# Mutating an antibody against adenylyl-sulfate kinase

The surface this antibody Fv covers lies mostly along the C-terminal helix of a Desulfovibrionaceae adenylyl-sulfate kinase and the loop leading into it. Every structure and outcome here is a computed prediction, not an assay result.

Target: MEPKVIWITGLSGAGKTTMARQLAVQLEGKGLSPVLLDGDAVREAIGDENCGHDRHCRLVNAYRICRLAKMIADQGRIVIVATMSLFHEIHEWNRANYPSYYEVLLECDADVLKQRDSKGHYGRGENLPGIDIVPELPLKADIVLCNMDFSVPPEQLANDVIMGIEGKLS

Starting antibody: VH: QVQLVQSGAEVKKPGSSVKVSCKASGYTFTRYPMHWVRQAPGQGLEWIGVIGPLSGVTAYNQKFKGRATITADKSTSTAYMELSSLRSEDTAVYYCARADPGDSGSRADLDVWGQGTLVTVSS VL: QIQLTQSPSSLSASVGDRVTITCSASSSYYDVYWYQQKPGKAPKAWIYKATNLESGVPSRFSGSGSGTDYTLTISSLQPEDFATYYCQQASLSLSTFGGGTKVEIK

Structure prediction before any mutation:
């Protein structure tokens, strides 16, 4: 696989992490060694107690993820990033700073997300993109995958990404 | 010239297997997913499955899962479809067809088709 | 499970007639494509992403629709348009075909 960074973004709870894990499994089954950077896991590992979920802190965390992904990719590993990071400036930084970049937008119906909100994110007035504020969705996503009601299996979404990456290697 | 050339017609007995080949030329084999589609006499098109030739990742129509096996050989630019436990209703023309992701990477039309391979299953 | 209902299954029309073929999908998540197949030949890609004509397809053909409902229209039927037309719903890793519409010229 040629891309060094595969960036999976979309609204909170849209299934990004599940898709990213399945993608990692399939790449591992083909003899590759991807590194998965999950946005929540990175935030937990850094443990910045002074940064919450406001716009500023979400942007700070997005830049941390971008720079970690670059550091790992510069060592020759494929990096799969699963994060909300709905900021145009982050998407532009990624295109400018990675030697190879593949961007996935995972769409989901906002009403379905509210019904599935087991963590309570969408009902607490925390300025979540797509619910409380307008998100800055990627303008130049390499693929947009529609899974509005979660009926599409993660394996199929991962297959579409793999075949899409292969088509762009030319 | 972009071309898909399939192996010749086959006559098979029920319960046996068939393996159809599809040799690609005129393009970079590994950049285009390869699909398999069949058409029984007088019937419509029925999708069997697909392979990404670089990664070897496959997906199948549920109807054929367990009986169909799609493979690719990058060194010879050849895809294969094997169908086991053949029945008379498997009598059909079998096509390979490549999907063109296009510049966007999101097209999925089957832009080039093989000539077809007739498989006849009879006792 | 993706399903496509294509209608009519066959039609008979005169040269110059306007012909409309419909395709109803069970899912709005995938793009729609159209194919022309003449007897004894492999299908040919005809319309991609619902509305875009493949190279060499005459301008009397058009495609329309979005969501779950799609049409292929021939504005003025010609003798060479005798064929079976298939709609397809697909991603790179998934495909399903409609049942086909056989167009016969009177």
């Amino acid at each position: 696989m040629e891309p060094k960074v595969i960036w999976i973004t979309g609204l909170s709870g849209a299934g990004k992490t599940t898709m990213a894990r399945q993608l990692a499994v399939q790449l591992e089954g083909k003899g590759l060694s991807p590194v998965l950077l999950d946005g929540d896991a990175v935030r937990e590992a850094i443990g910045d107690e002074n940064c919450g979920h406001d716009r500023h802190c979400r942007l700070v965390n997005a830049y941390r993820i971008c720079r970690l992904a670059k550091m790992i990719a510069d060592q020759g590993r494929i990096v799969i990033v699963a994060t909300m990071s709905l900021f145009h400036e982050i998407h532009e930084w990624n295109r400018a700073n990675y030697p190879s970049y593949y961007e996935v937008l995972l769409e989901c119906d906002a009403d379905v997300l509210k019904q599935r909100d087991s963590k309570g994110h969408y009902g607490r007035g925390e300025n979540l993109p797509g619910i409380d504020i307008v998100p800055e969705l990627p303008l130049k996503a390499d693929i947009v995958l529609c899974n509005m009601d979660f009926s599409v299996p993660p394996e199929q979404l991962a297959n579409d990404v793999i075949m899409g990456i292969e088509g762009k290697l030319s | 010239q972009v071309q898909l050339v399939q192996s010749g017609a086959e006559v098979k007995k029920p319960g046996s297997s068939v393996k159809v080949s599809c040799k690609a030329s005129g393009y970079t084999f590994t950049r285009y997913p390869m699909h398999w589609v069949r058409q029984a006499p007088g019937q419509g098109l029925e999708w069997i499955g697909v392979i990404g030739p670089l990664s070897g990742v496959t997906a199948y129509n549920q109807k054929f899962k367990g009986r169909a096996t799609i493979t690719a050989d990058k060194s010879t630019s050849t895809a294969y479809m094997e169908l086991s436990s053949l029945r008379s209703e498997d009598t059909a023309v079998y096509y390979c067809a490549r999907a063109d992701p296009g510049d966007s990477g999101s097209r999925a039309d089957l832009d080039v088709w093989g000539q077809g391979t007739l498989v006849t299953v009879s006792s | 499970q993706i399903q496509l209902t294509q209608s009519p299954s066959s039609l008979s029309a005169s040269v110059g007639d306007r012909v409309t073929i419909t395709c109803s999908a069970s899912s709005s998540y995938y793009d729609v494509y159209w194919y022309q197949q003449k007897p004894g030949k492999a299908p040919k890609a005809w319309i991609y992403k619902a509305t875009n004509l493949e190279s060499g397809v005459p301008s009397r053909f058009s495609g329309s629709g979005s969501g779950t409902d799609y049409t292929l229209t021939i504005s003025s039927l010609q003798p060479e348009d005798f064929a079976t037309y298939y709609c397809q719903q697909a991603s790179l890793s998934l495909s399903t075909f409609g049942g086909g519409t056989k167009v016969e010229i009177k």

H: and L: mark the antibody's heavy and light chains, each numbered sequentially; unprefixed residues are the target's. Each design builds on the parent sequence, the best so far.

## L:T51S and L:L94R

Do these mutations make a better or a worse binder? Neither; predicted binding stays comparable.

Position L:51, in CDR-L2, makes no steady contact either way. In CDR-L3, L:Arg94 rests against Gln156 as leucine did, and L:Ser93 gains a hydrogen bond to that residue's backbone without evident benefit.

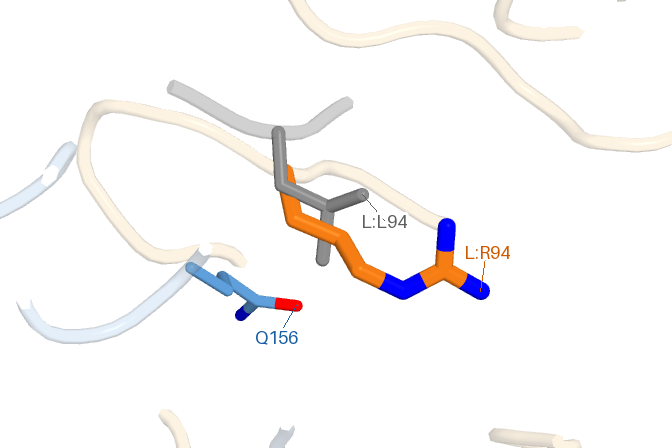
L:L94R beside Gln156, with the old side chain gray, the new one orange and the target blue. Here and below, any dashes link polar atoms that lie close in one sampled model; the text counts only contacts that most of the models share.

## H:L54N and H:V57Y

Would this pair mature affinity? No, predicted affinity erodes sharply.

In the parent's CDR-H2, H:Leu54 lies against Glu166, and H:Val57 against Asn159 and Ile162. The variant cannot be placed reliably. Lost packing or tyrosine's bulk could be responsible.

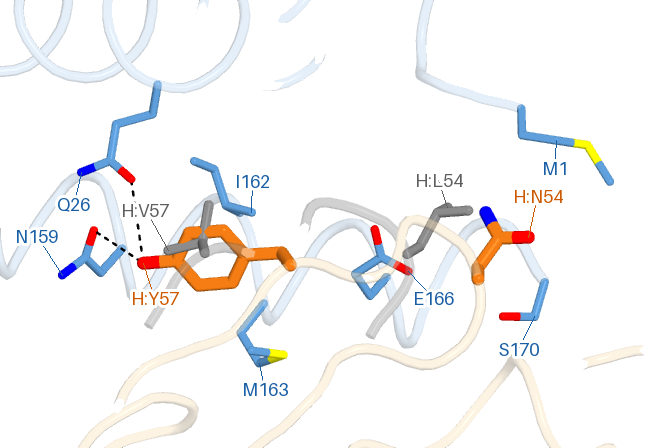
H:V57Y and H:L54N near Asn159, Ile162 and Glu166.

## H:A59T and L:Y30S

Is this a stronger or a weaker candidate? Neither; it seems equivalent in the model.

H:Ala59 only grazes Asn159, whereas threonine hydrogen-bonds to it and touches Gln156. In CDR-L1, L:Ser30 loses tyrosine's bond to Gln156 and L:Tyr29 loses some loop contacts, while L:Ser27 gains bonds to Asp149 and Ser151. Gains and losses may cancel.

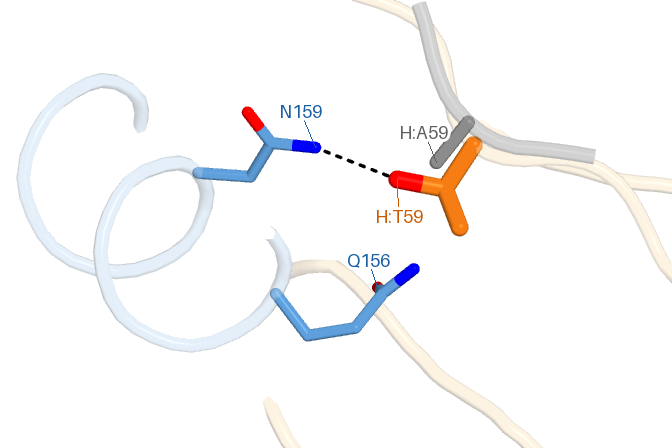
H:A59T beside Gln156 and Asn159.

## L:Y29F and L:S93D

Should we expect these to boost binding? No, expect a steep decline.

L:Tyr29 normally lines the target loop, hydrogen-bonding to Met148 and Asp149, while L:Ser93 bonds to Asp160. No dependable pose emerges. Phenylalanine lacks the hydroxyl and aspartate may repel Asp160, so either could hurt.

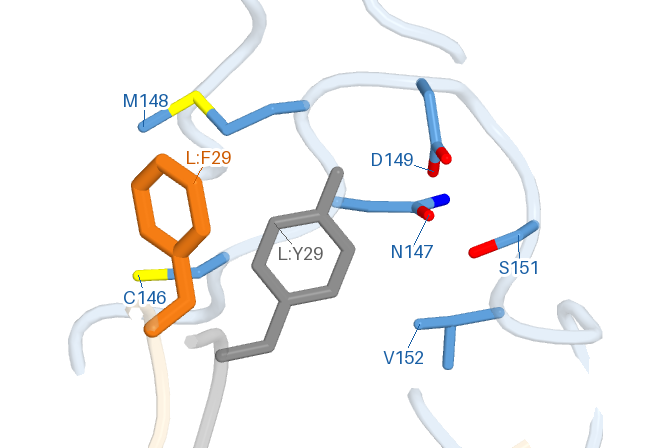
L:Y29F, overlaid on the parent's pose, near Met148, Asp149 and Val152.

## H:G56D and H:V57I

Is this variant a stronger binder? Yes, it is predicted to be stronger, and it becomes the parent sequence.

H:Asp56 gives up glycine's backbone hydrogen bond to Lys30, and H:Ile57 keeps valine's partners, Asn159 and Ile162. Isoleucine might fit more snugly, or aspartate attract Lys30 from afar, but the contacts do not explain the gain.

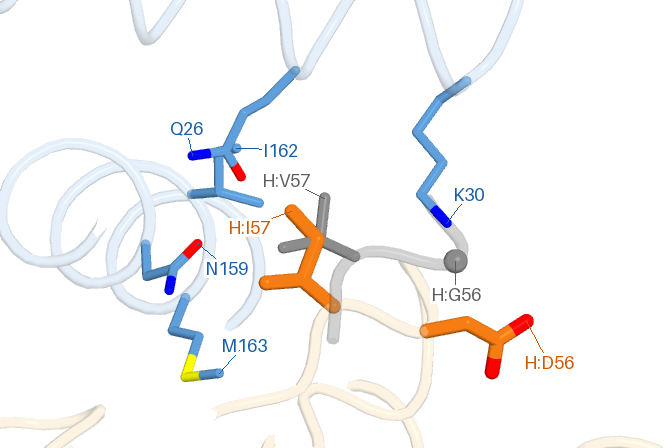
H:V57I and H:G56D near Lys30, Asn159 and Ile162.

## H:I57N

Does asparagine here make the binder better or worse? Far worse, by prediction.

With isoleucine's packing on Asn159 and Ile162 taken away, the model finds no convincing arrangement. This lone mutation suggests that H:57 needs a compact side chain branched at the beta carbon.

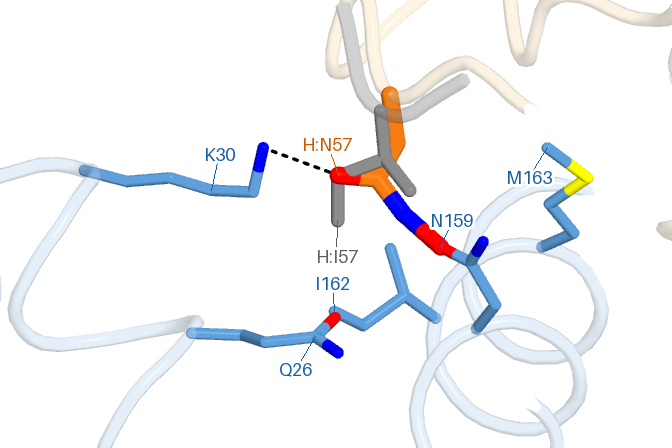
H:I57N among Lys30, Asn159, Ile162 and Met163.

## H:P101I

Would this count as affinity maturation? Yes, computed affinity improves, and the mutation is kept.

In CDR-H3, proline only brushes Gly167, while isoleucine settles against it. Glycine leaves the helix exposed there, plausibly making room for a larger neighbor. The backbone of H:Ser104 also gains a hydrogen bond to Tyr102.

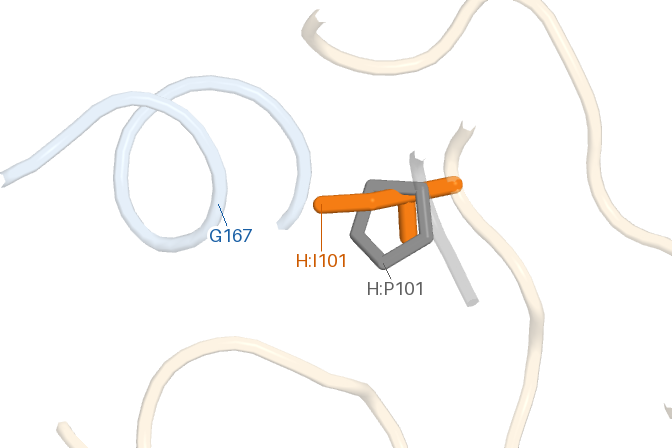
H:P101I beside Gly167.

## H:R31T and H:I57N

Would this design be a stronger or a weaker candidate? Much weaker, the prediction suggests.

The parent's H:Arg31, in CDR-H1, hydrogen-bonds to the backbone of Gly167 and Leu169, and H:Ile57 touches Lys30, Asn159 and Ile162. The variant's placement is uncertain. H:I57N was already damaging alone, so the effect of H:R31T is unknown.

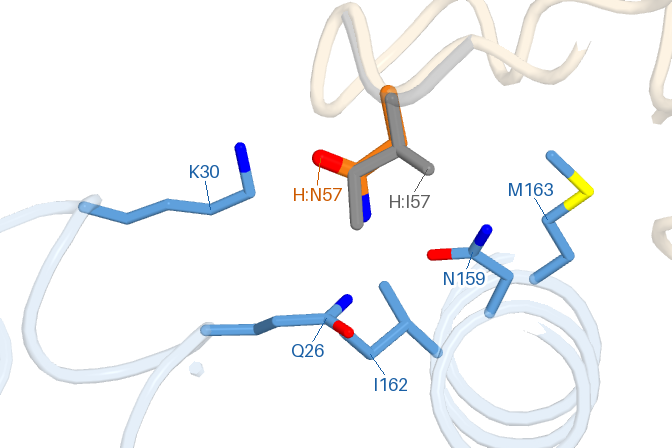
H:I57N, overlaid on the parent's pose, near Lys30, Asn159 and Ile162.

## H:D103G

Is a boost in binding likely here? No, expect no real change.

H:Asp103, in CDR-H3, has no stable partner, and glycine merely skims Gly167 and Lys168. Neither appears to contribute much.

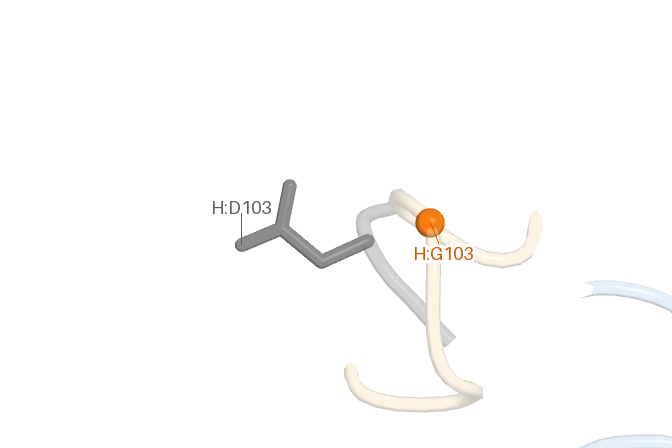
H:D103G, with no target residue close enough to draw.

## H:I57T and H:S104G

Does this pair bind more strongly? Yes, modelled binding is stronger, and both join the parent sequence.

H:Thr57 hydrogen-bonds to Lys30, which isoleucine only leaned on, and it keeps Asn159 while trading Ile162 for Met163. Threonine adds a hydroxyl to the beta-branched shape, which may suit this partly polar spot. H:Gly104 loses serine's contacts with Asp142 and Lys168 but retains the backbone bond to Tyr102. Neither mutation can be credited alone.

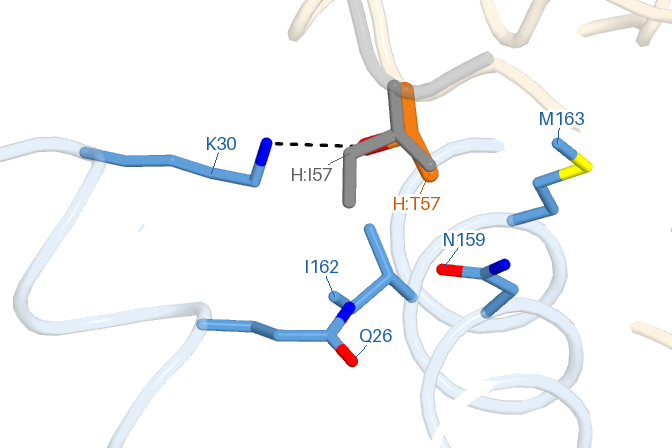
H:I57T among Lys30, Asn159, Ile162 and Met163.

## H:T57Q and H:G104Y

Do these yield a better or a worse binder? A far worse one, in the model.

H:Gln57 keeps a hydrogen bond to Lys30 and adds others to Gln26 and Asn159. H:Tyr104 keeps the Tyr102 bond and now lies against Gly167 and Lys168. These richer contacts do not explain the drop, though losing beta-branching might.

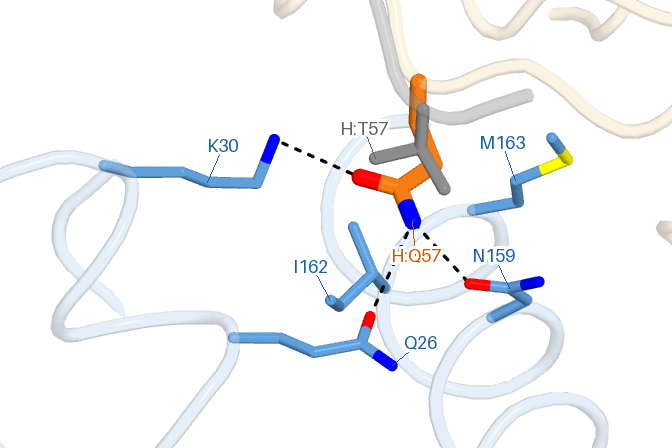
H:T57Q near Gln26, Lys30 and Asn159.

## H:S55R and H:T57W

Are these affinity-maturing changes? No, they are predicted to erode affinity severely.

H:Ser55 hydrogen-bonds to Glu166 and touches Lys30, which H:Thr57 also engages. The variant has no trustworthy pose, perhaps because such large replacements crowd CDR-H2 off the target.

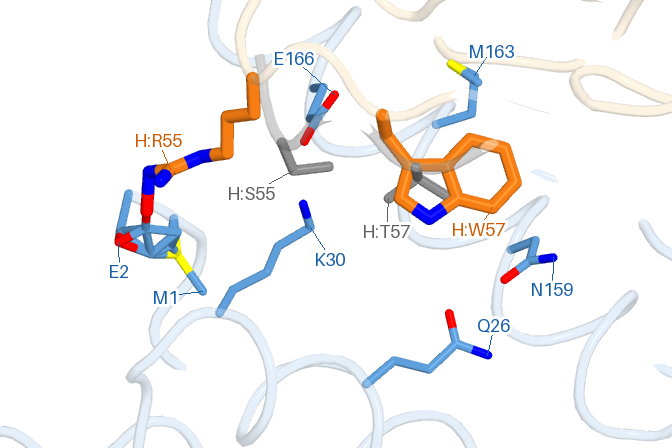
H:T57W and H:S55R near Lys30, Met163 and Glu166.

## H:S55D and L:L94F

Is this candidate stronger or weaker? Far weaker, it seems from the calculation.

Aspartate puts a negative charge where serine bonds to Glu166, inviting repulsion, and phenylalanine adds bulk where leucine meets Gln156. With no reliable complex to inspect, either remains a possible cause.

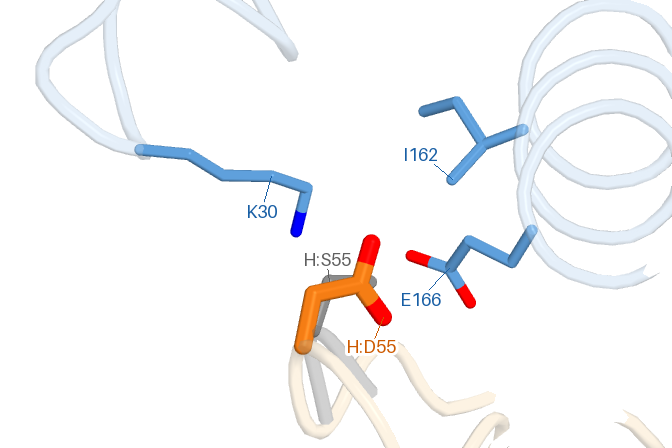
H:S55D, overlaid on the parent's pose, near Lys30, Ile162 and Glu166.

## H:S106E

Should this mutation boost binding? No, expect a decline.

Serine and glutamate alike only graze Asp142 from CDR-H3, but glutamate may bring charge repulsion. Contacts also shift elsewhere: H:Thr57 loses Asn159, and L:Tyr29 loses its Met148 backbone bond while gaining packing on Leu145 and Leu157.

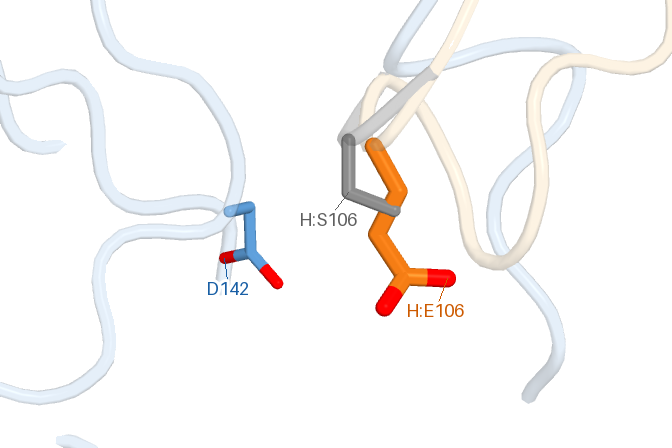
H:S106E beside Asp142.

## H:D103V

Is the valine variant a stronger binder? No, it is predicted to bind about as well.

Aspartate lightly touches Asp142 and Lys168 in this parent, and valine brushes only Asp142. As with glycine, the position seems too peripheral to matter much.

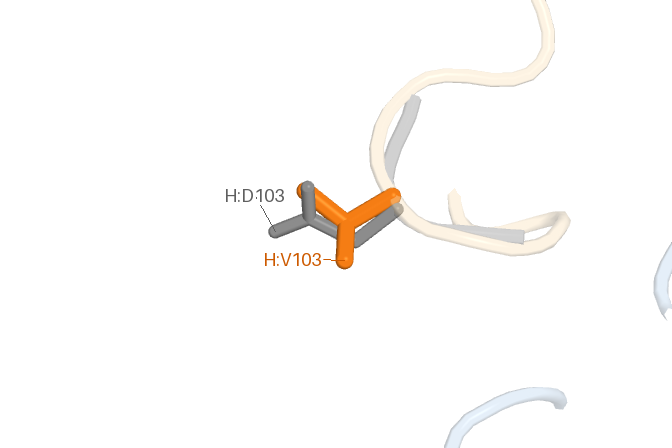
H:D103V, with no target residue within drawing range.

## H:R31Y and L:Y29M

Does this pair leave the binder better or worse? Much worse, as modelled.

H:Arg31 rests on Gly167 and Ser170, while L:Tyr29 spans Cys146 through Asp149 and Val152. The variant finds no clear binding position. Methionine lacks tyrosine's ring and hydroxyl, a plausible cause, but H:R31Y may contribute too.

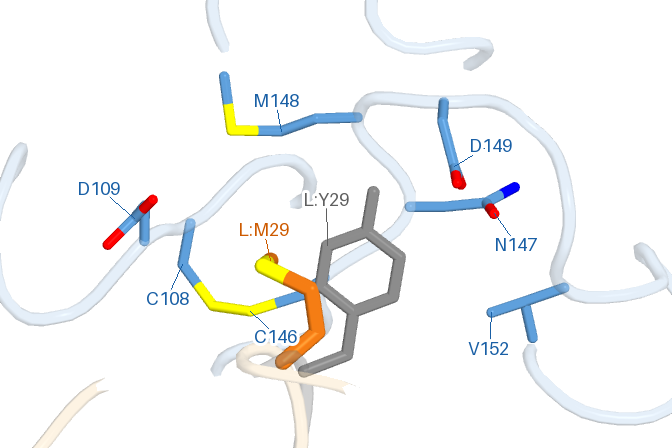
L:Y29M, overlaid on the parent's pose, near Cys146, Met148 and Asp149.

## H:G104E and L:S93G

Would these mutations mature affinity? No, computed affinity falls steeply.

In the parent, H:Gly104 bonds to Tyr102, and L:Ser93 bonds to Asp160 while touching Asn159 and Met163. The new complex is unresolved. Glycine removes serine's hydroxyl, and glutamate might repel nearby Asp142.

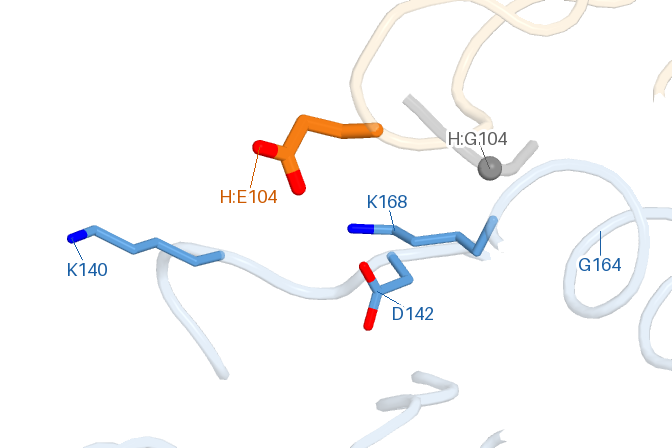
H:G104E, overlaid on the parent's pose, near Lys140, Asp142 and Lys168.

## The resulting antibody

The best design carries H:G56D, H:V57T, H:P101I and H:S104G relative to the start. Its predicted binding is far better, and its interface is modelled with confidence.

Final antibody: VH: QVQLVQSGAEVKKPGSSVKVSCKASGYTFTRYPMHWVRQAPGQGLEWIGVIGPLSDTTAYNQKFKGRATITADKSTSTAYMELSSLRSEDTAVYYCARADIGDGGSRADLDVWGQGTLVTVSS VL: QIQLTQSPSSLSASVGDRVTITCSASSSYYDVYWYQQKPGKAPKAWIYKATNLESGVPSRFSGSGSGTDYTLTISSLQPEDFATYYCQQASLSLSTFGGGTKVEIK

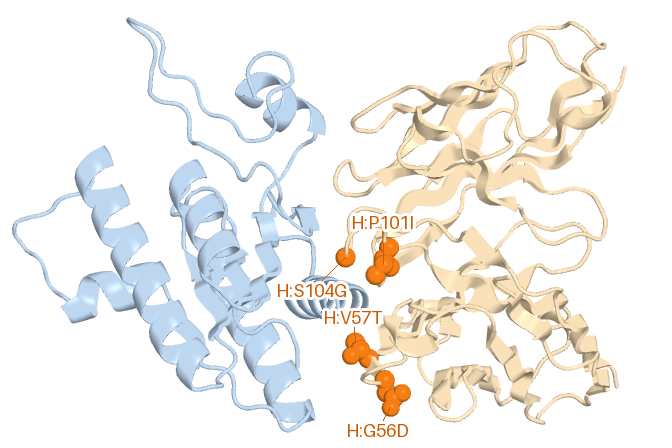
The whole final complex, with the target pale blue, the antibody pale orange and changed side chains as orange spheres.

## What this target wants

The predictions favor nonpolar cover for Met163, supplied by H:Pro33, H:Val50 and L:Leu92, with small hydrogen-bonding residues around it: L:Ser91 and L:Ser93 for Asp160, and H:Ser55 for Glu166. They also favor keeping L:Tyr29 along the loop, although it was only ever replaced alongside another mutation, as were H:Ser55 and L:Ser93.

At H:57 they favor a compact, beta-branched residue, with threonine bonding to Lys30 in the best design. In CDR-H3, they favor isoleucine at H:101 against Gly167 and a small residue at H:104 whose backbone meets Tyr102, while H:103 is tolerant.

They disfavor asparagine at H:57 and glutamate at H:106. Paired mutations also suggest avoiding long or bulky side chains at H:55 and H:57, and acidic ones facing Asp160 or Glu166.